Binder design against a pentapeptide repeat protein from Aeromicrobium

How can a small helical protein grip a surface where aromatic rings, polar groups and charges lie side by side? Covering a ring shields it from water, but covering a charge is costly unless a partner is supplied. This was the problem posed by the strands and loops of a pentapeptide repeat-containing protein from Aeromicrobium. All structures and binding changes described here were computed, not measured.

The target sequence, possibly one domain of the protein: METSWRDRLQGLSATATIKHENFAGLDLVSLEPGNYGFDRCDFCAADLRLATLDRRHFFFCDFSRTDLTGASMRGATFAGCNFTDANLTNCDLTGSTLTYVNTGGSNGVTVMTGARLKGARLNGVVAERVVGWHQQ

The starting binder, 79 residues long: DKIQKTIDDLIKFFKRLGGGPLKHVVDFIIEERIKNNPKKAKKYKEKLEKIDKLYKKPGEITEEIIKKLRELLLEILSS

This is the structural model for those sequences.
């Protein structure tokens, strides 16, 4: 019996950082990771509906086409993350930070192009130089 | 110049968000810019680990950390 990525992530210590992992297309509905740090992880087209990602830190992660419908991301930090065409419908981004990092190139830009934010809670969001960030 | 602006922007970023992001961001820059020279990348990552050990309080950016970080970033971005 293989241990799923869901089980592995939910069992991580709070201080663990996951780096360079490929979660693309995975079923991660209602995921609540045990850890708080993700670097250079690929969540492209993953199903993260109703996930609990509060206060987690995502650096240079790919959330393109990710389904984050109803996910909680209160107080989370997203630096240099790609949300192109992500579904953020009814998510909770209260108090989160979406930020730009000058890396000397273009890869430090948080991108929200085509992201769907209908019904999202955006109170207290700090958005710095986010591409495609529109008043929703 | 462009390198100096990048370094200044990064120092400002870490002062604003605290030292928590420092290791993540600098490690990313090393990997993106030095990916074809593993010995050099290892050298810079070791210097980064030494900076990460300079915190007196978790995430507090001191003048010593800023000085060491500027030196490291100049090496990375000039290579």
């Amino acid at each position: 019996m293989e241990t799923s990525w869901r089980d592995r992530l939910q069992g991580l210590s709070a201080t663990a950082t996951i780096k360079h992992e490929n979660f693309a297309g995975l079923d991660l509905v209602s995921l609540e990771p045990g850890n708080y740090g993700f670097d250079r992880c690929d969540f492209c087209a993953a199903d993260l509906r109703l996930a609990t990602l509060d206060r987690r830190h995502f650096f240079f992660c790919d959330f393109s086409r990710t389904d984050l419908t109803g996910a909680s991301m209160r107080g989370a930090t997203f630096a240099g993350c790609n949300f192109t065409d992500a579904n953020l419908t009814n998510c909770d981004l209260t108090g989160s930070t979406l930020t730009y990092v000058n890396t000397g190139g273009s890869n430090g830009v948080t991108v929200m192009t085509g992201a769907r934010l209908k019904g999202a809670r955006l109170n207290g969001v700090v958005a710095e130089r986010v591409v495609g960030w529109h008043q929703q | 110049d462009k390198i100096q602006k990048t370094i200044d922007d990064l120092i400002k970023f870490f002062k604003r968000l605290g030292g928590g992001p420092l290791k993540h961001v600098v490690d990313f820059i090393i990997e993106e810019r030095i990916k074809n020279n593993p010995k050099k990348a290892k050298k810079y990552k070791e210097k980064l680990e030494k900076i990460d050990k300079l915190y007196k309080k978790p995430g507090e950016i001191t003048e010593e950390i800023i000085k060491k970080l500027r030196e490291l970033l100049l090496e990375i971005l000039s290579s």

The binder met the target with its first two helices. Each mutant was made from the running best, initially this starting design, and compared with it.

Asp9Met+Arg16Asn+Phe28Val in the binder produced much looser predicted binding. In the first helix, Asp9 had hydrogen-bonded to target Asn102, and Arg16 had formed a salt bridge with target Glu128. In the second, Phe28 had rested against target Arg40, Phe60, Thr103 and Asn107. The mutations removed two charges and a large ring, but no reliable complex emerged, and the loss could not be assigned to any one of them.

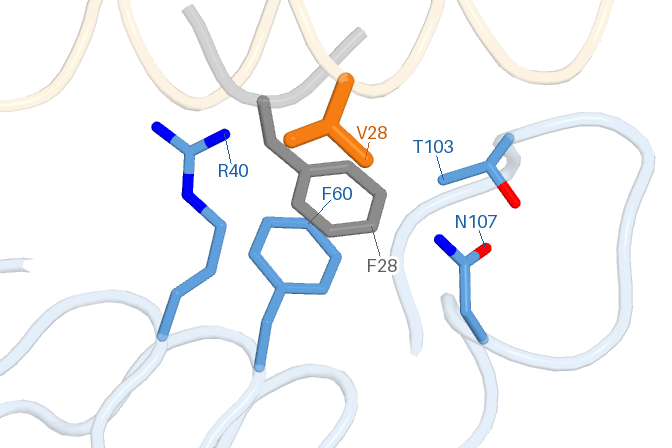
Phe28Val near target Arg40, Phe60, Thr103 and Asn107, with the old side chain gray, the new one orange and target residues blue. Here and below, any dashes link polar atoms that lie close in one sampled model; a bond that most other predictions lack is treated as absent in the text.

Phe13Tyr+Arg16Lys+Phe28Met was predicted to weaken affinity greatly. Binder Phe13, in the first helix, had lain against target Thr99 and Val101. Each mutation kept something of the original, whether a ring, a positive charge or nonpolar bulk, yet together they left no dependable picture of the complex.

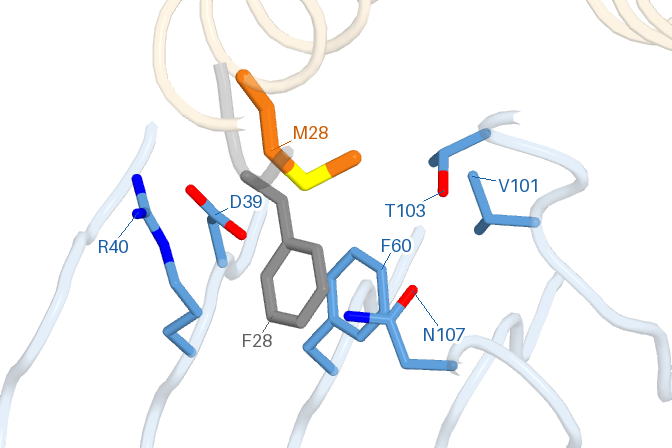
Phe28Met with target Arg40, Phe60, Val101, Thr103 and Asn107.

The Leu10Ile variant was expected to bind less strongly. Leucine in the first helix had leaned on target Asn102, whereas isoleucine only grazed it. Binder Phe13 gained contact with target Phe59, while binder Val25 lost target Phe60. Isoleucine branches closer to the backbone, and that difference in shape may have shifted how the helices sat.

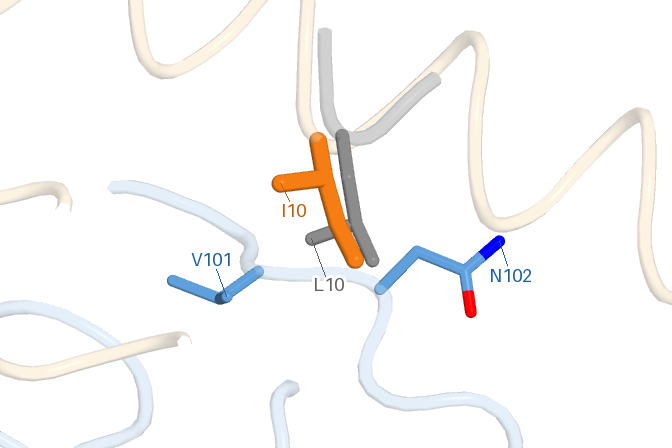
Leu10Ile beside target Val101 and Asn102.

Asp1Ser+Gly20Phe+His24Pro produced tighter predicted binding. Binder position 1, in a loop, made no lasting target contact before or after. In the second helix, Gly20 had made none either, but Phe20 reached target His57, Phe59 and Thr77. Pro24 retained histidine's contact with target Phe59, giving up target Thr17 and a hydrogen bond to target Asp39. Binder Glu32 gained a salt bridge to target Arg40, and binder Asp27 lost its own. A new ring covering an aromatic patch was a plausible explanation, although no mutation was tested alone. All three were carried into the new running best.

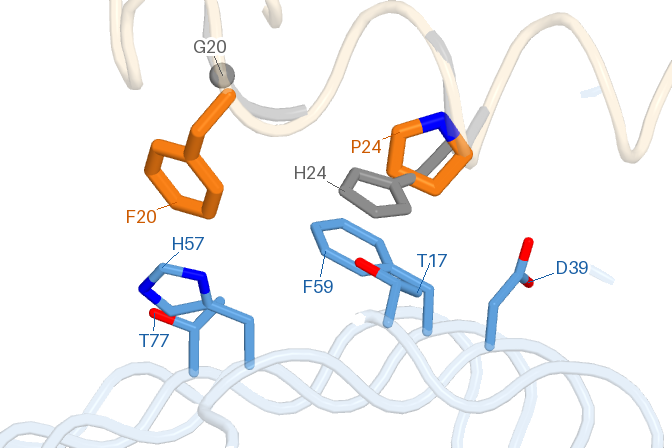
His24Pro and Gly20Phe with target Thr17, Asp39, His57, Phe59 and Thr77.

Arg16Lys weakened predicted affinity. Lysine still formed the salt bridge to target Glu128, so the contacts did not explain the decline. Arginine's longer reach and broad guanidinium group may have suited the carboxylate better than lysine's single amino group.

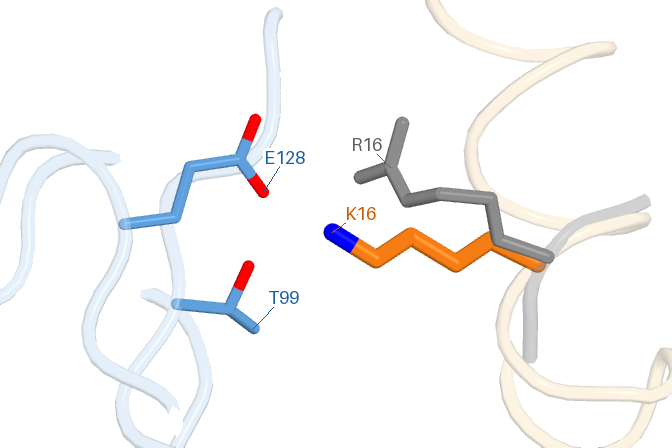
Arg16Lys with target Thr99 and Glu128.

The Glu31Trp variant was expected to bind far less strongly. Binder Glu31, in the second helix, had hydrogen-bonded to target His20 and formed a salt bridge with target Arg40. With tryptophan, the binder could not be placed with any certainty. A bulky neutral ring probably could not stand in for a carboxylate at this polar, positively charged patch.

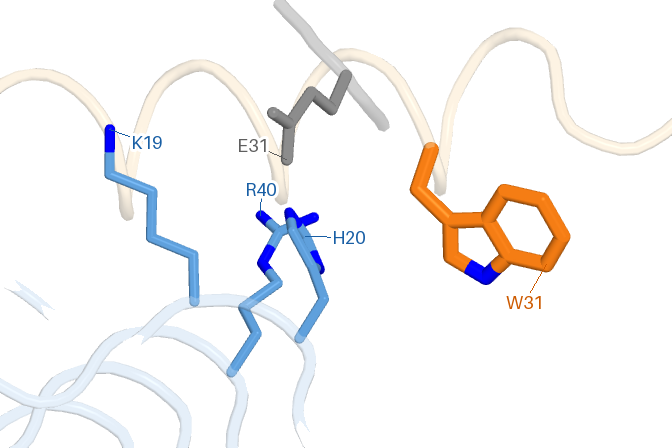
Glu31Trp near target Lys19, His20 and Arg40.

Phe28Asn, when compared with the running best, produced looser predicted binding. Asparagine still touched target Phe60 and made a hydrogen bond to target Asn107, but it no longer reached target Arg40 or Thr103. The salt bridge from binder Glu32 to target Arg40 also disappeared. The new hydrogen bond apparently did not repay the loss of a ring shaped to span this area.

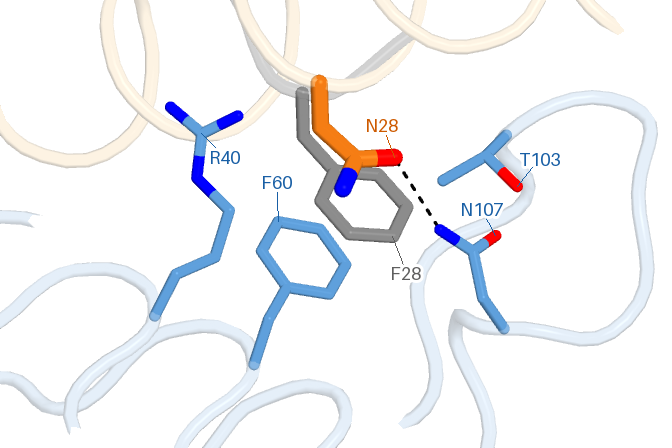
Phe28Asn among target Arg40, Phe60, Thr103 and Asn107.

Phe13Val+Arg16Gln+Asp27Ser sharply weakened predicted affinity, and no trustworthy complex was obtained. The mutations shrank the binder side chain facing target Thr99 and Val101, neutralized the partner of target Glu128, and removed the second-helix carboxylate that had paired with target Lys19. Any or all of these could have mattered.

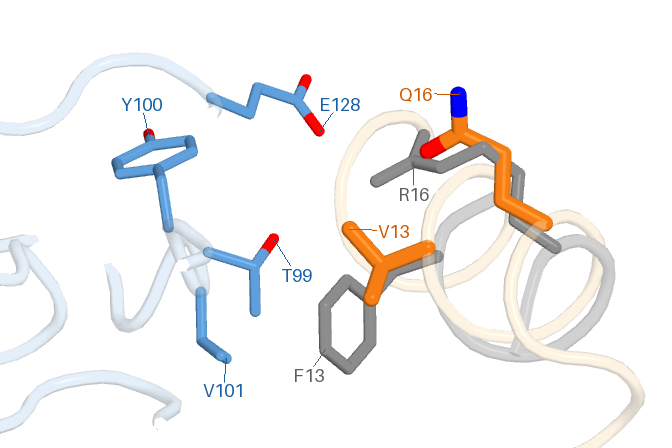
Phe13Val and Arg16Gln with target Thr99, Tyr100, Val101 and Glu128.

The Leu10Glu variant was expected to bind much less strongly. Leucine had touched target Asn102, but glutamate gave no settled arrangement to inspect. A charge here may have been costly to bury, or may have disturbed the binder's own packing. Together with the isoleucine result, this suggested that both nonpolar character and shape counted.

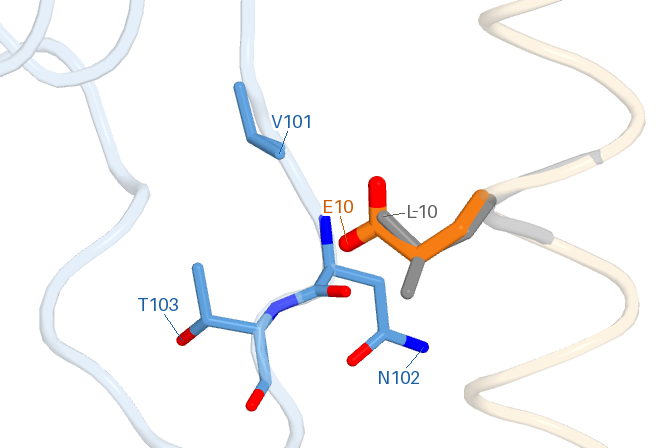
Leu10Glu, laid onto the earlier design's pose, near target Val101, Asn102 and Thr103.

Thr6Val+Phe20Tyr+Pro24Asn produced looser predicted binding. Val6, in the first helix, kept threonine's contacts with target Asn102 and Gly104. Tyr20, however, held none of phenylalanine's contacts with target His57, Phe59 and Thr77, and Asn24 touched target Asp39 where proline had touched Phe59. Binder Phe13 gained target Phe59, and the salt bridge to target Arg40 passed from binder Glu32 back to Asp27. Uncovering the aromatic patch could account for the decline, though the mutations were not separated.

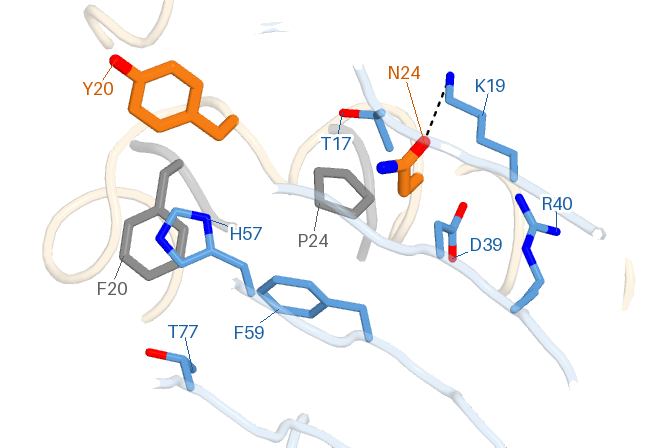
Phe20Tyr and Pro24Asn with target Asp39, His57, Phe59 and Thr77.

Phe13Lys+Glu31Tyr+Glu32Phe was predicted to reduce affinity severely, and the binder's position became uncertain. Lysine brought a charge to the binder site facing target Thr99 and Val101, while aromatic rings replaced the glutamates that had paired with target Arg40. Both changes of character looked unfavorable, but their shares of the loss were unknown.

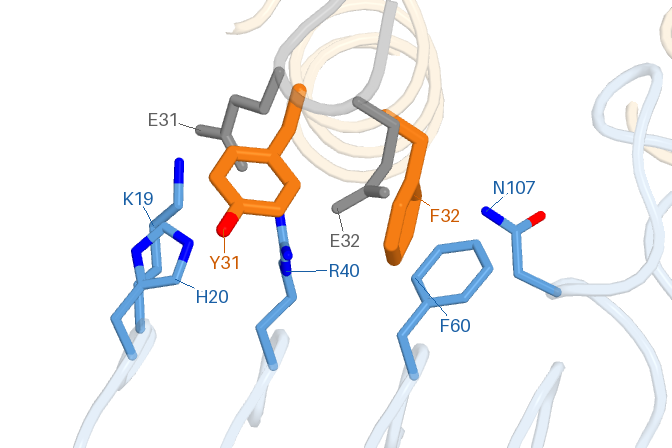
Glu32Phe and Glu31Tyr, laid onto the earlier design's pose, near target Lys19, His20, Arg40 and Phe60.

The Phe28Trp variant was expected to bind far less strongly. Tryptophan kept target Arg40, Phe60 and Thr103 but lost Asn107. Farther away, binder Phe13 lost target Thr99, and binder Val25 lost target Phe59. The larger ring may have levered both helices out of place. Since asparagine had also fared poorly, this position seemed to need a close match in size.

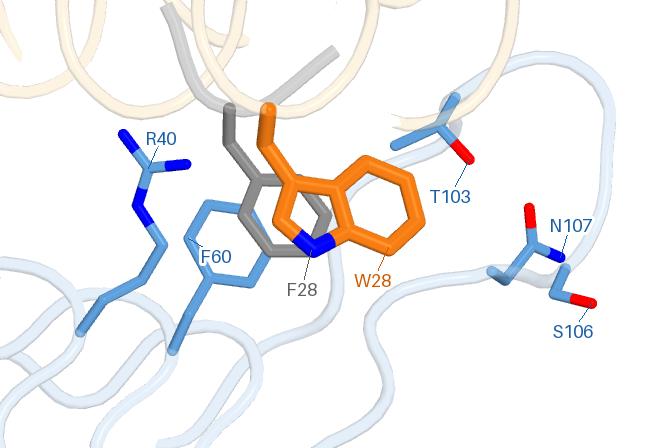
Phe28Trp among target Arg40, Phe60, Thr103 and Asn107.

Ile29Leu produced roughly equivalent predicted binding and was not kept. Either isomer reached target Thr103 from the second helix, suggesting tolerance of different nonpolar shapes. Binder Leu10 lost its contact with target Asn102 at no evident cost, so leucine's value at position 10 probably went beyond that contact.

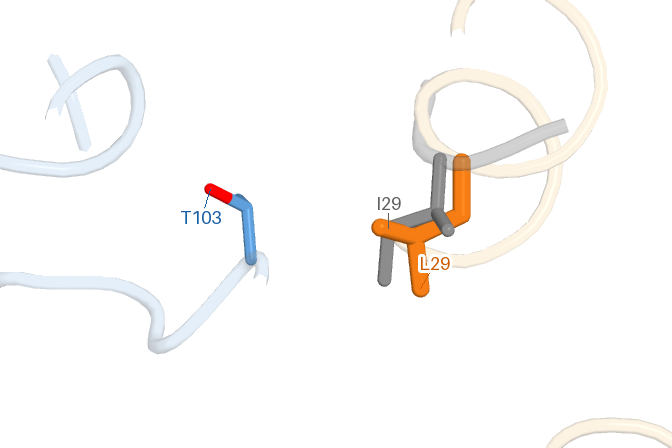
Ile29Leu beside target Thr103.

Phe13Thr weakened predicted affinity. Phenylalanine had covered target Thr99 and Val101, whereas threonine merely brushed target Tyr100. The short, polar side chain presumably could not bridge the distance to their methyl groups. This mutant isolated a position otherwise changed only in combinations.

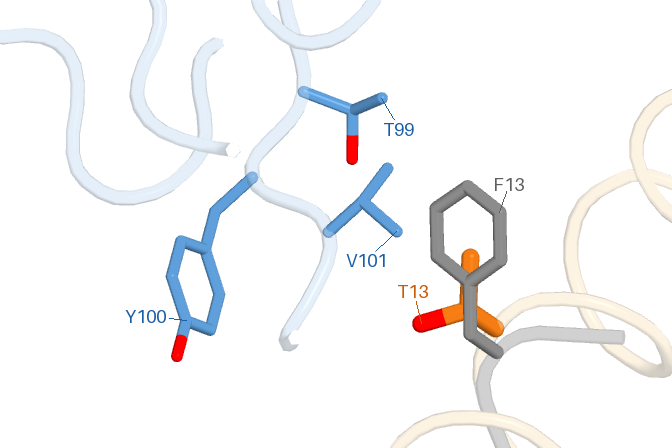
Phe13Thr with target Thr99, Tyr100 and Val101.

The Pro21Ala variant was expected to bind more strongly. In the second helix, alanine touched target Phe59 just as proline had, and binder Phe13 now reached that ring too. This extra contact had also appeared in poorer mutants, so it was not a sufficient explanation. Alanine is smaller and restores a backbone NH, which may have let the helix settle more comfortably. The mutation joined the running best.

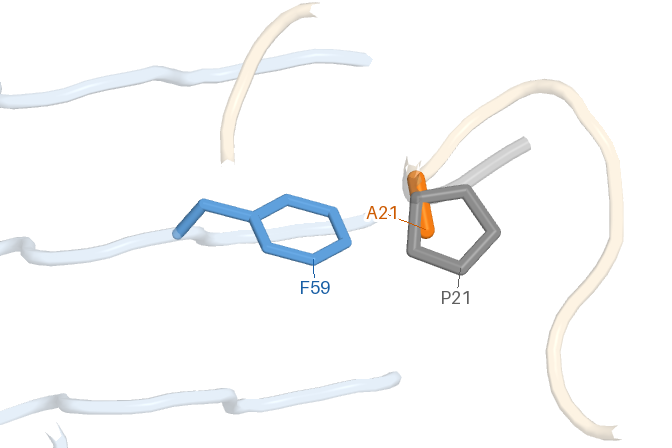
Pro21Ala beside target Phe59.

Thr6Ile left predicted affinity about as it was and was not retained. Isoleucine kept threonine's contacts with target Asn102 and Gly104, so the hydroxyl seemed dispensable and extra nonpolar bulk unhelpful. Binder Phe13 lost target Phe59 with little consequence, again arguing against a decisive role for that contact.

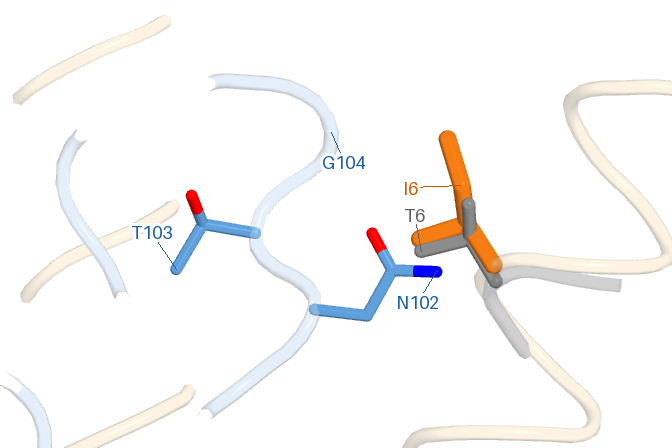
Thr6Ile with target Asn102, Thr103 and Gly104.

The best design overall carried Asp1Ser+Gly20Phe+Pro21Ala+His24Pro. It was predicted to bind far more strongly than the starting binder, with a confidently modelled interface.

Its sequence: SKIQKTIDDLIKFFKRLGGFALKPVVDFIIEERIKNNPKKAKKYKEKLEKIDKLYKKPGEITEEIIKKLRELLLEILSS

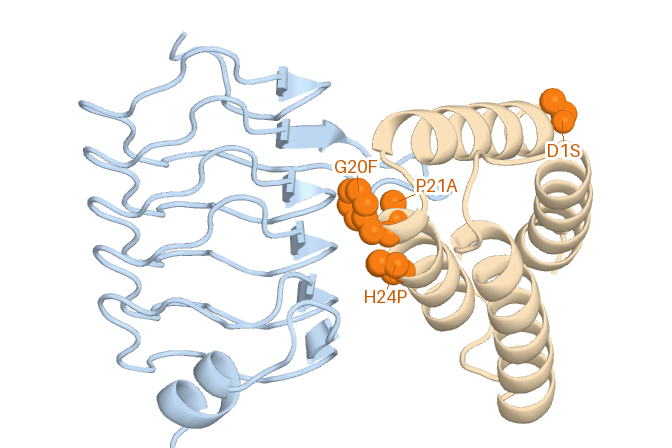
The whole final complex, with the target pale blue, the binder pale orange and side chains that differ from the start as orange spheres.

For this target, the predictions favored a nonpolar center flanked by matched charges. In the best design, binder Phe13, Phe20, Ala21, Pro24 and Val25 gathered around target Phe59. Phe13 also covered target Thr99 and Val101, and Phe28 spanned target Arg40, Phe60, Thr103 and Asn107. Single mutations supported phenylalanine at binder positions 13 and 28, leucine at 10 and alanine over proline at 21, while Phe20 and Pro24 were supported only in combination. Around this center, the predictions favored binder Arg16 opposite target Glu128 and binder Glu31 opposite target His20 and Arg40. Binder Asp9 and Glu32 supplied further polar contacts but were never tested alone, and positions 6 and 29 tolerated similar side chains.

The predictions argued against small polar replacements for binder Phe13 or Phe28, tryptophan at 28 or 31, isoleucine or glutamate at 10, and lysine in place of Arg16. Keeping a side chain's general character was often not enough, because its size and shape also appeared to matter.